# Reading the interface between a minibinder and a thioredoxin

The target is a thiol reductase thioredoxin from unclassified Halobacteriales, possibly one domain of the protein: MTVQLMDFYADWCGPCKTQDPILEEIEEDWDERFELVQIDVDEEQNIANEYQVRSLPTLIVENDDGIVERFVGVTQREDIETALEDAGA

The starting design is a 90-residue minibinder: SPFSATIRRIRELLERVFSEKEGRRAVYRAIQANLPMKDGHIVRVIINKARRGKEAKILRLLRSPRAQELFYWLLSVLEEVERAMRAANQ

Co-folded model of the target and the binder:
């Protein structure tokens, strides 16, 4: 099962900067169990539209079967980790 | 590792290329124009890990032959964009 955590962000998004260190800690602790994919919505509007991302930050947990969970706004580590487990990470 | 020098080169190029908005835009446009979505995500992961100095994590990803292809593709894109940026400053 391939698990991705997608982080939709922009440089003008202050709360995205609050989200970043949380994601880095999870990535370090969960080493090789999922991939963090960071998507700059100013540069990649087509991807943001495809995933229906309307506000930032938005996190999406996705596996081979599709989207497992979507989070809008700064999201705490425990919620992200539960979604990663549910996705099969 | 046979990839370590190239990882360091990619990080150096990313620092120069991403220092300018037009350079960053050119890289993401190349990803969108040339790669399927899943391959584009692999390249974004390489960029993220390289910018954060995560060489060991890149080396593990490069156990995959497809990731190796995309790694060298990314290097070629970064070199071309960096050359174009230098030419524009002439």
């Amino acid at each position: 099962m391939t698990v991705q955590l997608m982080d939709f962000y922009a440089d003008w998004c202050g709360p995205c900067k609050t989200q970043d260190p949380i994601l880095e800690e999870i990535e370090e602790d969960w080493d090789e169990r999922f991939e963090l994919v960071q998507i700059d919505v100013d540069e990649e509007q087509n991807i943001a539209n495809e995933y229906q991302v309307r506000s930032l930050p938005t996190l999406i947990v996705e596996n081979d079967d599709g989207i497992v969970e979507r989070f809008v706004g700064v999201t705490q580590r425990e919620d992200i980790e539960t979604a990663l487990e549910d996705a099969g990470a | 590792s046979p990839f370590s020098a190239t990882i360091r080169r990619i990080r150096e190029l990313l620092e120069r290329v991403f220092s300018e908005k037009e350079g960053r835009r050119a890289v993401y446009r190349a990803i969108q124009a040339n790669l399927p979505m899943k391959d584009g995500h692999i390249v974004r992961v390489i960029i993220n890990k390289a910018r954060r100095g995560k060489e060991a994590k890149i080396l593990r990803l490069l156990r995959s032959p497809r990731a190796q292809e995309l790694f060298y593709w990314l290097l070629s894109v970064l070199e071309e964009v960096e050359r174009a940026m230098r030419a524009a400053n002439q």

The site is strongly acidic. The target's strand from E35 to D40 runs through its middle, with E24, E27, E28, D31 and E32 toward one side and D11, E43 and E44 toward the other. The binder lays helix 3 against the strand, while helix 4 and the loop before it meet the first acidic group and helix 2 meets the second.

Every structure and binding outcome here comes from computation, not from experiment. Each round mutates the best design so far, called the incumbent, and is judged against it.

## Round 1

R25→K + V45→S + K57→N has a negative predicted effect. In the incumbent, binder R25 forms a salt bridge with target E43, V45 rests against target E35, and K57 pairs with target E28 and D31. The variant has no reliable docked position. Removing the charge at 57 may matter, but the mutations cannot be judged separately. The starting design stays.

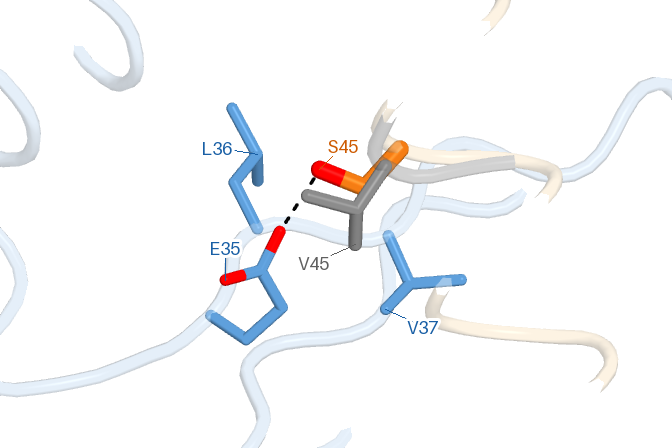
V45→S near target E35, L36 and V37, with the old side chain gray, the new one orange and target residues blue. Throughout, dashed lines are the polar contacts of just the one model drawn; the discussion ignores those that don't recur across predictions.

## Round 2

For K38→L + R52→Y, the predicted effect is negative. Both sit on binder helix 3, where K38 only grazes target D64 and R52 hydrogen-bonds to target Q38. No convincing complex emerges, and the pair is dropped. Each mutation removes a positive charge, which plausibly weakens attraction to this acidic surface.

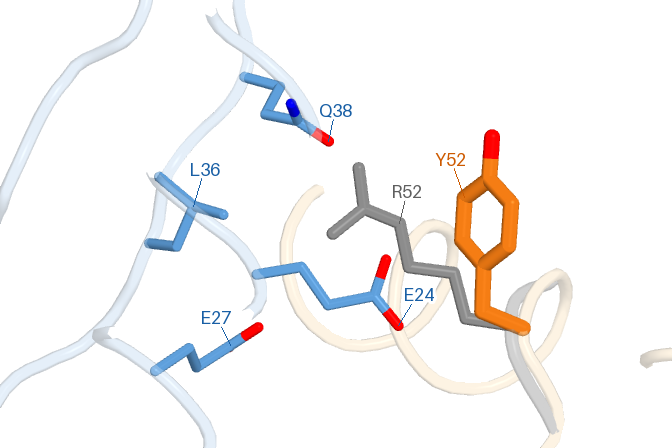
R52→Y, laid onto the earlier design's pose, with target E24, E27, L36 and Q38.

## Round 3

The predicted effect of R24→H + K49→R + K57→R is negative. Binder R24 had paired with target D11 and D40, K49 with target E27 and E35, and K57 with target E28 and D31. The variant cannot be placed with confidence and is discarded. The arginines preserve charge, whereas histidine is shorter and mostly neutral, making position 24 a reasonable but unproven suspect.

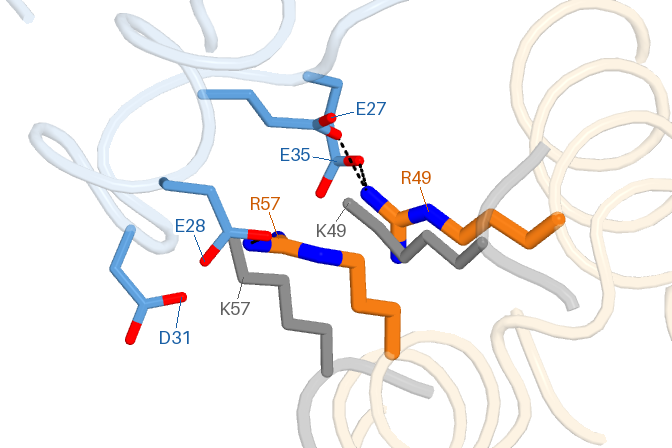
K57→R and K49→R beside target E27, E28, D31 and E35.

## Round 4

R60→E gives a negative predicted effect. On binder helix 4, R60 forms salt bridges with target D31 and E32 and lies against the latter. Glutamate would put a negative charge beside those acids, and repulsion is a likely reason the docking becomes uncertain. R60 is retained.

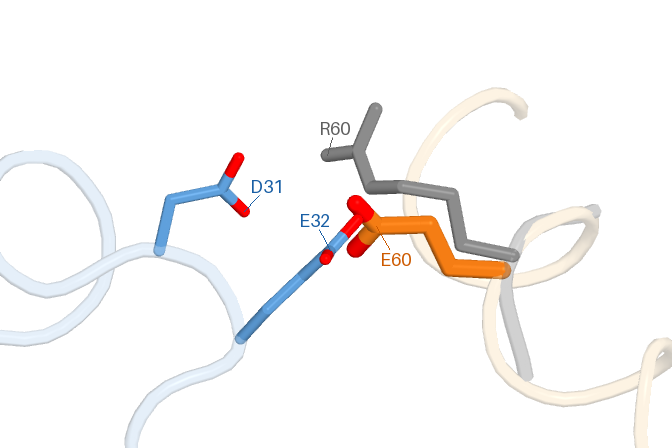
R60→E, laid onto the earlier design's pose, facing target D31 and E32.

## Round 5

With R25→K + H41→Q + V45→E, the predicted effect is negative. In the incumbent, binder R25 pairs with target E43, H41 sits on target Q4 and V37, and V45 touches target E35. A glutamate at 45 could be repelled by E35, though with no dependable pose that remains a guess. None of the mutations is kept.

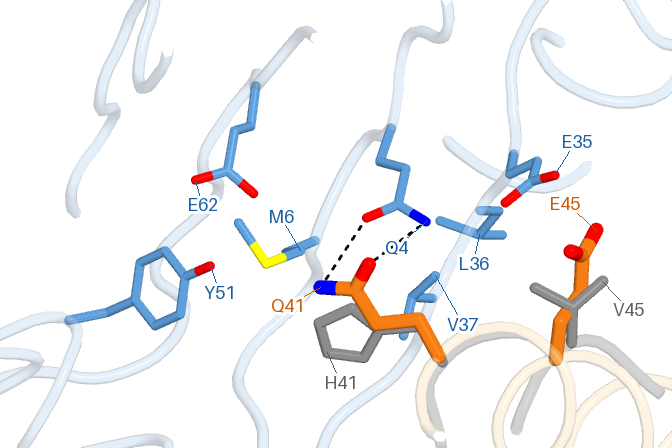
H41→Q and V45→E among target residues including Q4, E35, L36 and V37.

## Round 6

K49→R + R52→E + K54→A comes out negative in the prediction. Binder K49 had paired with target E27 and E35, R52 had hydrogen-bonded to target Q38, and the loop residue K54 had paired with target E24 and E28. Reversing one charge and deleting another leaves this stretch much less positive, which may explain why it finds no clear binding position. The incumbent stands.

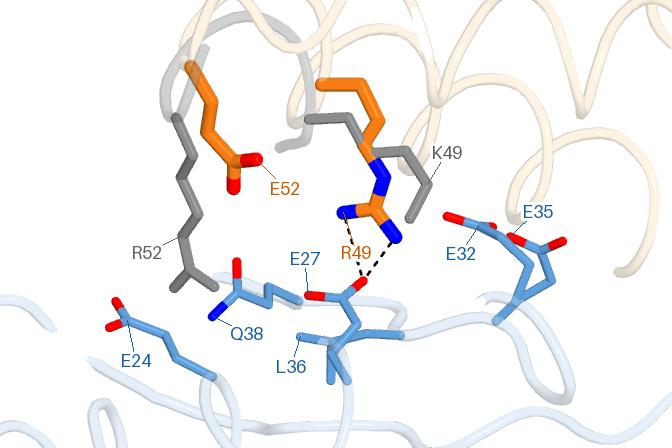
K49→R and R52→E near target E24, E27, E35 and Q38.

## Round 7

The predicted effect is negative for Q32→H + R44→E. Binder Q32, on helix 2, hydrogen-bonds to the backbone of target E43 and to target E44. Binder R44, on helix 3, rests on target V37 and forms a salt bridge with that same E44. Both partners of this glutamate change at once, one becoming an acid itself. The resulting pose is unreliable, and the variant is set aside.

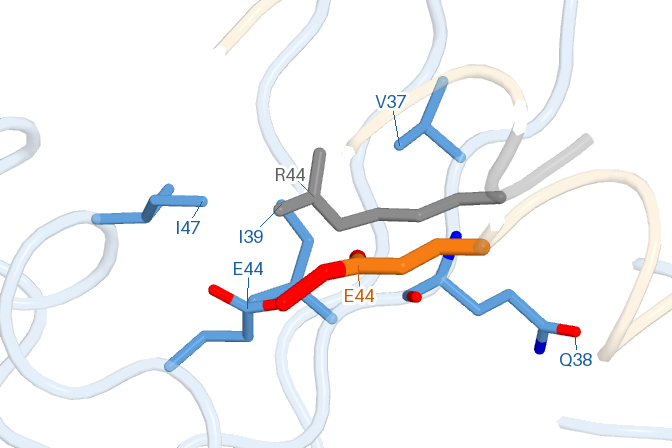
R44→E with target V37, Q38, I39, E44 and I47.

## Round 8

R44→N has a negative predicted effect. Asparagine brings no repelling charge, yet the binder still fails to dock convincingly. This suggests that the arginine contributes something of its own, probably a charge for target E44 and a long side chain to lay over target V37. R44 stays.

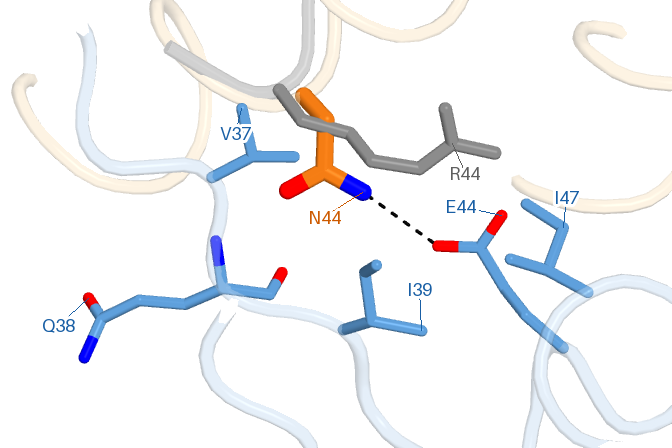
R44→N beside target V37, Q38, I39, E44 and I47.

## Round 9

R24→K has a positive predicted effect. On binder helix 2, lysine keeps the arginine's salt bridges with target D11 and D40 and also settles against target E43. Its slimmer, flexible tip may fit better among these acids while supplying the same charge. This variant becomes the incumbent.

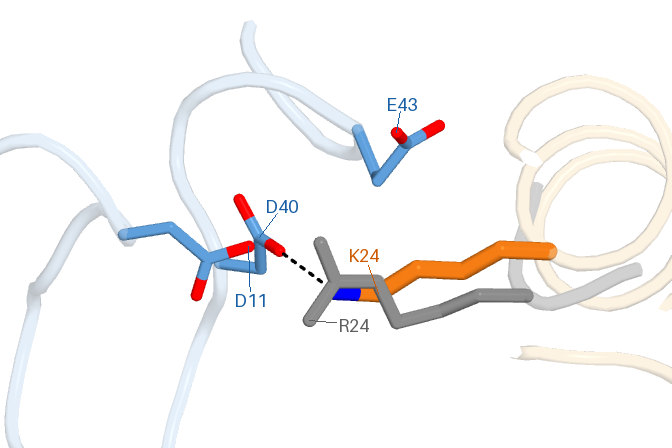
R24→K with target D11, D40 and E43.

## Round 10

For I31→L + N48→Q + K57→R, the predicted effect is positive. Binder position 31 goes from no stable contact to brushing target E44. N48 had hydrogen-bonded to target Q38, and the longer glutamine now lies against that residue and bonds to its backbone. K57, paired with target E32 in the incumbent, gives way to an arginine that pairs with target D31, rests on target E27 and hydrogen-bonds to the E27 backbone.

Elsewhere, binder R63 picks up target E32 while K54 lets go of target E28. Extra reach may help, but no single mutation can be credited, and K57→R was also part of the losing set in round 3. All three carry forward.

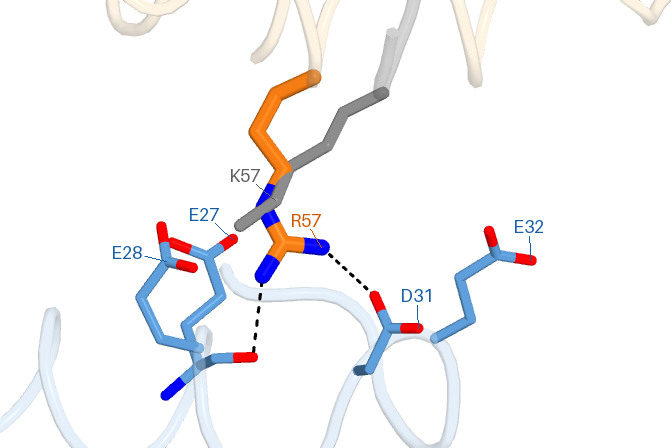
K57→R near target E27, E28, D31 and E32.

## Round 11

The predicted effect of H41→Q is negative. Binder H41 rests on target V37, whereas glutamine makes only glancing contact with target Q4, M6 and V37. A flat ring seems to cover this small hydrophobic spot better than a flexible amide does. The incumbent keeps its histidine.

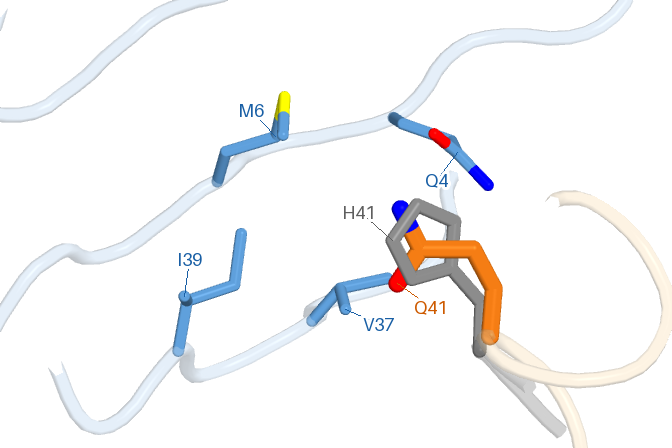
H41→Q over target Q4, M6, V37 and I39.

## Round 12

Y28→H + R44→V produces a strongly negative predicted effect. Binder Y28 had lain across target E43 and E44, while R44 had covered target V37 and paired with E44. Both replacements are smaller, and valine has no charge. No trustworthy pose remains, in line with the earlier losses of R44, although the change at 28 may contribute. Neither is adopted.

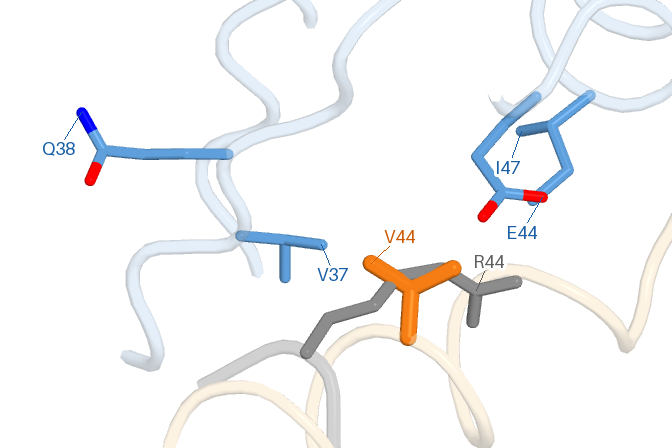
R44→V with target V37, Q38, E44 and I47.

## Round 13

With K54→R + R86→E, the predicted effect is positive. In the binder's loop, K54 had scarcely reached target E24, and arginine now lies against it. Position 86, on helix 5, makes no lasting target contact before or after.

Other contacts rearrange. Binder Y28 gains packing on target D40, Q48 meets target Y9, and R51 pairs with target D11. Meanwhile, binder V45 loses its packing on target E35 and V37, and Q48 gives up its backbone bond to target Q38. The mutation at 54 is the more obvious contributor, but it is not tested alone. Both enter the incumbent.

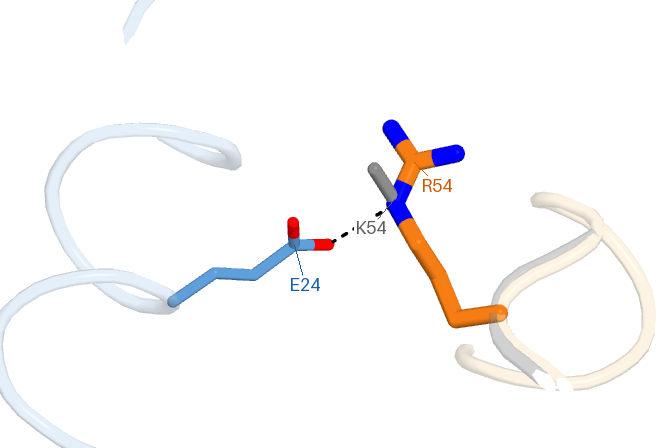
K54→R beside target E24, with the old binder laid onto the new pose.

## Round 14

The predicted effect is strongly negative for R25→Y + K38→R + R57→M. Binder R25 and K38 only skim target E43 and E35, respectively, while R57 rests on target E24 and pairs with target E28. Methionine has length but no charge, so losing that salt bridge is one plausible cause, and tyrosine removes a further charge. The variant has no credible docked position and is dropped.

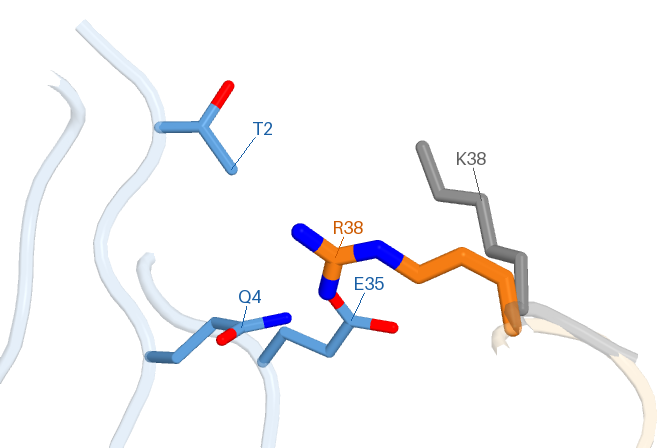
K38→R, laid onto the earlier design's pose, near target T2, Q4 and E35.

## Round 15

V45→N gives a positive predicted effect. Binder V45 had only grazed target L36 and Q38, but asparagine hydrogen-bonds to the L36 backbone. Nearby, binder R52 gains a salt bridge with target E24, and R54 pairs with target E27 and E28.

A neutral amide seems well suited to the exposed backbone of this strand. Serine may have been too short and glutamate wrongly charged, although both were tried alongside other mutations on the starting design. N45 joins the incumbent.

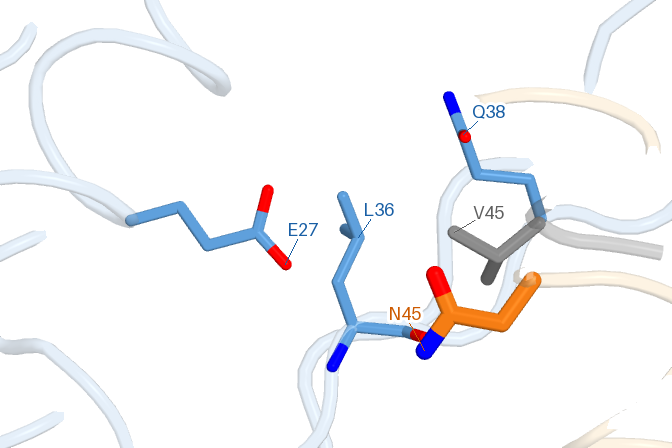
V45→N with target E27, L36 and Q38.

## Round 16

Q48→R + R54→D + R57→S has a strongly negative predicted effect. At binder position 48, arginine keeps the packing on target Y9 and Q38 and gains a salt bridge with target D20, but loses the hydrogen bond to Y9. Aspartate at 54 gives up the salt bridges with target E27 and E28 and puts a like charge near target E24. Serine at 57 loses the arginine's hold on target E27, E28 and D31.

The binder shifts, separating its M37 from target I47 and its R60 from target D31. The new salt bridge apparently cannot make up for these losses, and the incumbent is unchanged.

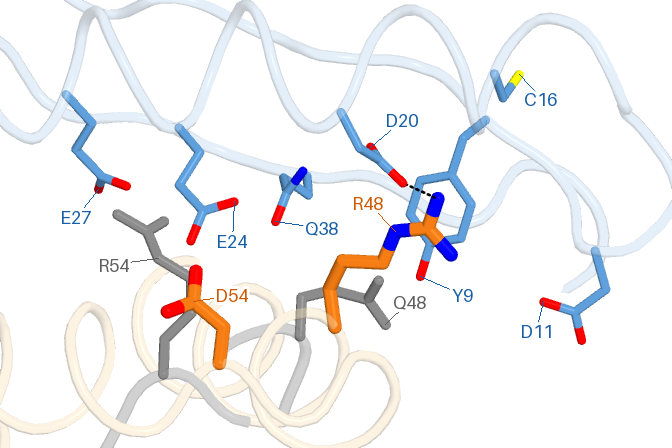
Q48→R and R54→D among target residues including Y9, D20, E24, E27 and Q38.

## Round 17

For Q32→Y, the predicted effect is negative. Binder Q32 hydrogen-bonds to the backbone of target E43 and to target E44, while tyrosine bonds to target N46 instead. The long, rigid ring probably carries its hydroxyl beyond the partners that the amide reaches. Q32 is retained.

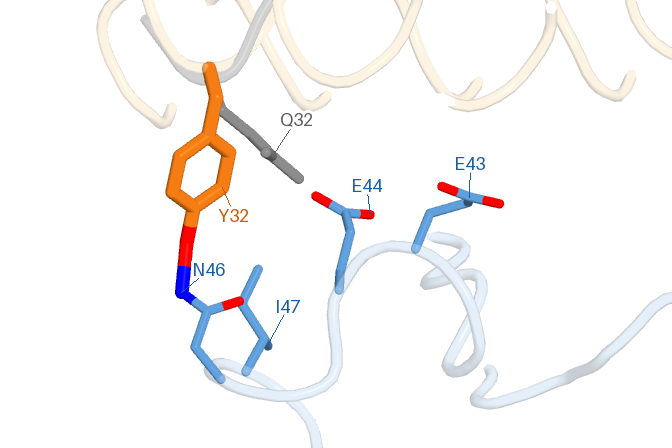
Q32→Y near target E43, E44, N46 and I47.

## Round 18

The predicted effect of K24→L + R25→I + R44→H is strongly negative. In the incumbent, binder K24 pairs with target D11 and D40, R25 with target E43, and R44 with target E44. The replacements strip most of the positive charge facing this acidic patch, a likely reason that no reliable complex forms. The variant is discarded.

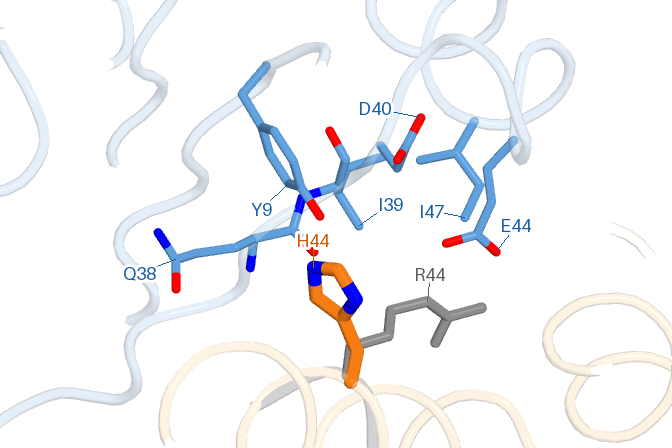
R44→H, laid onto the earlier design's pose, with target residues including Q38, D40, E44 and I47.

## The final design and what the target wants

The best design is the incumbent from round 15: SPFSATIRRIRELLERVFSEKEGKRAVYRALQANLPMKDGHIVRNIIQKARRGREARILRLLRSPRAQELFYWLLSVLEEVERAMEAANQ

It carries R24→K + I31→L + V45→N + N48→Q + K54→R + K57→R + R86→E. Its modelled interface is confident, and its predicted binding is far better than that of the starting design.

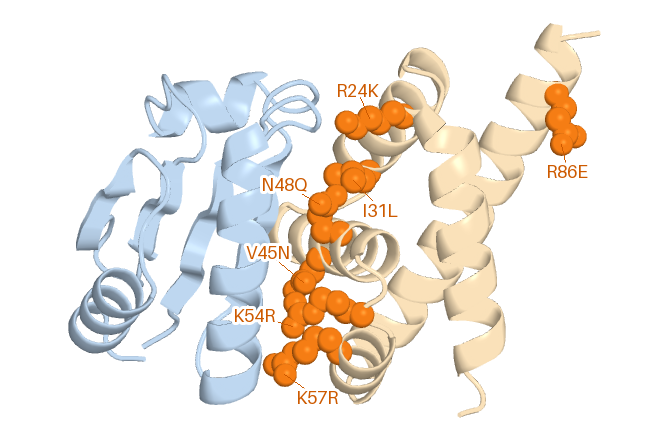
The whole final complex, with the target pale blue, the binder pale orange and side chains that differ from the start as orange spheres.

The predictions favor long, positively charged side chains at both ends of the site. At one end, binder K24 and R51 meet target D11, with K24 also reaching D40, while R25 pairs with target E43 and R44 with target E44. At the other, binder K49, R52, R54, R57 and R60 cover target E24, E27, E28 and D31. Single mutations support lysine over arginine at 24 and keeping arginine at 44 and 60. Evidence for the other charges comes from contacts and combined mutations.

Between the charges, the predictions favor neutral side chains that fit closely. Amides suit binder position 32, against target E43 and E44, position 45, against the target L36 backbone, and probably position 48, against target Y9 and Q38. Binder H41 supplies a ring over target V37, while Y28 lies across target D40, E43 and E44, and M37 covers target I47.

The predictions disfavor placing acids opposite the target's acids, or replacing salt-bridging residues with short or uncharged ones. Even a polar substitution can lower predicted binding when its shape gives up an existing contact, as with glutamine at binder position 41 or tyrosine at 32.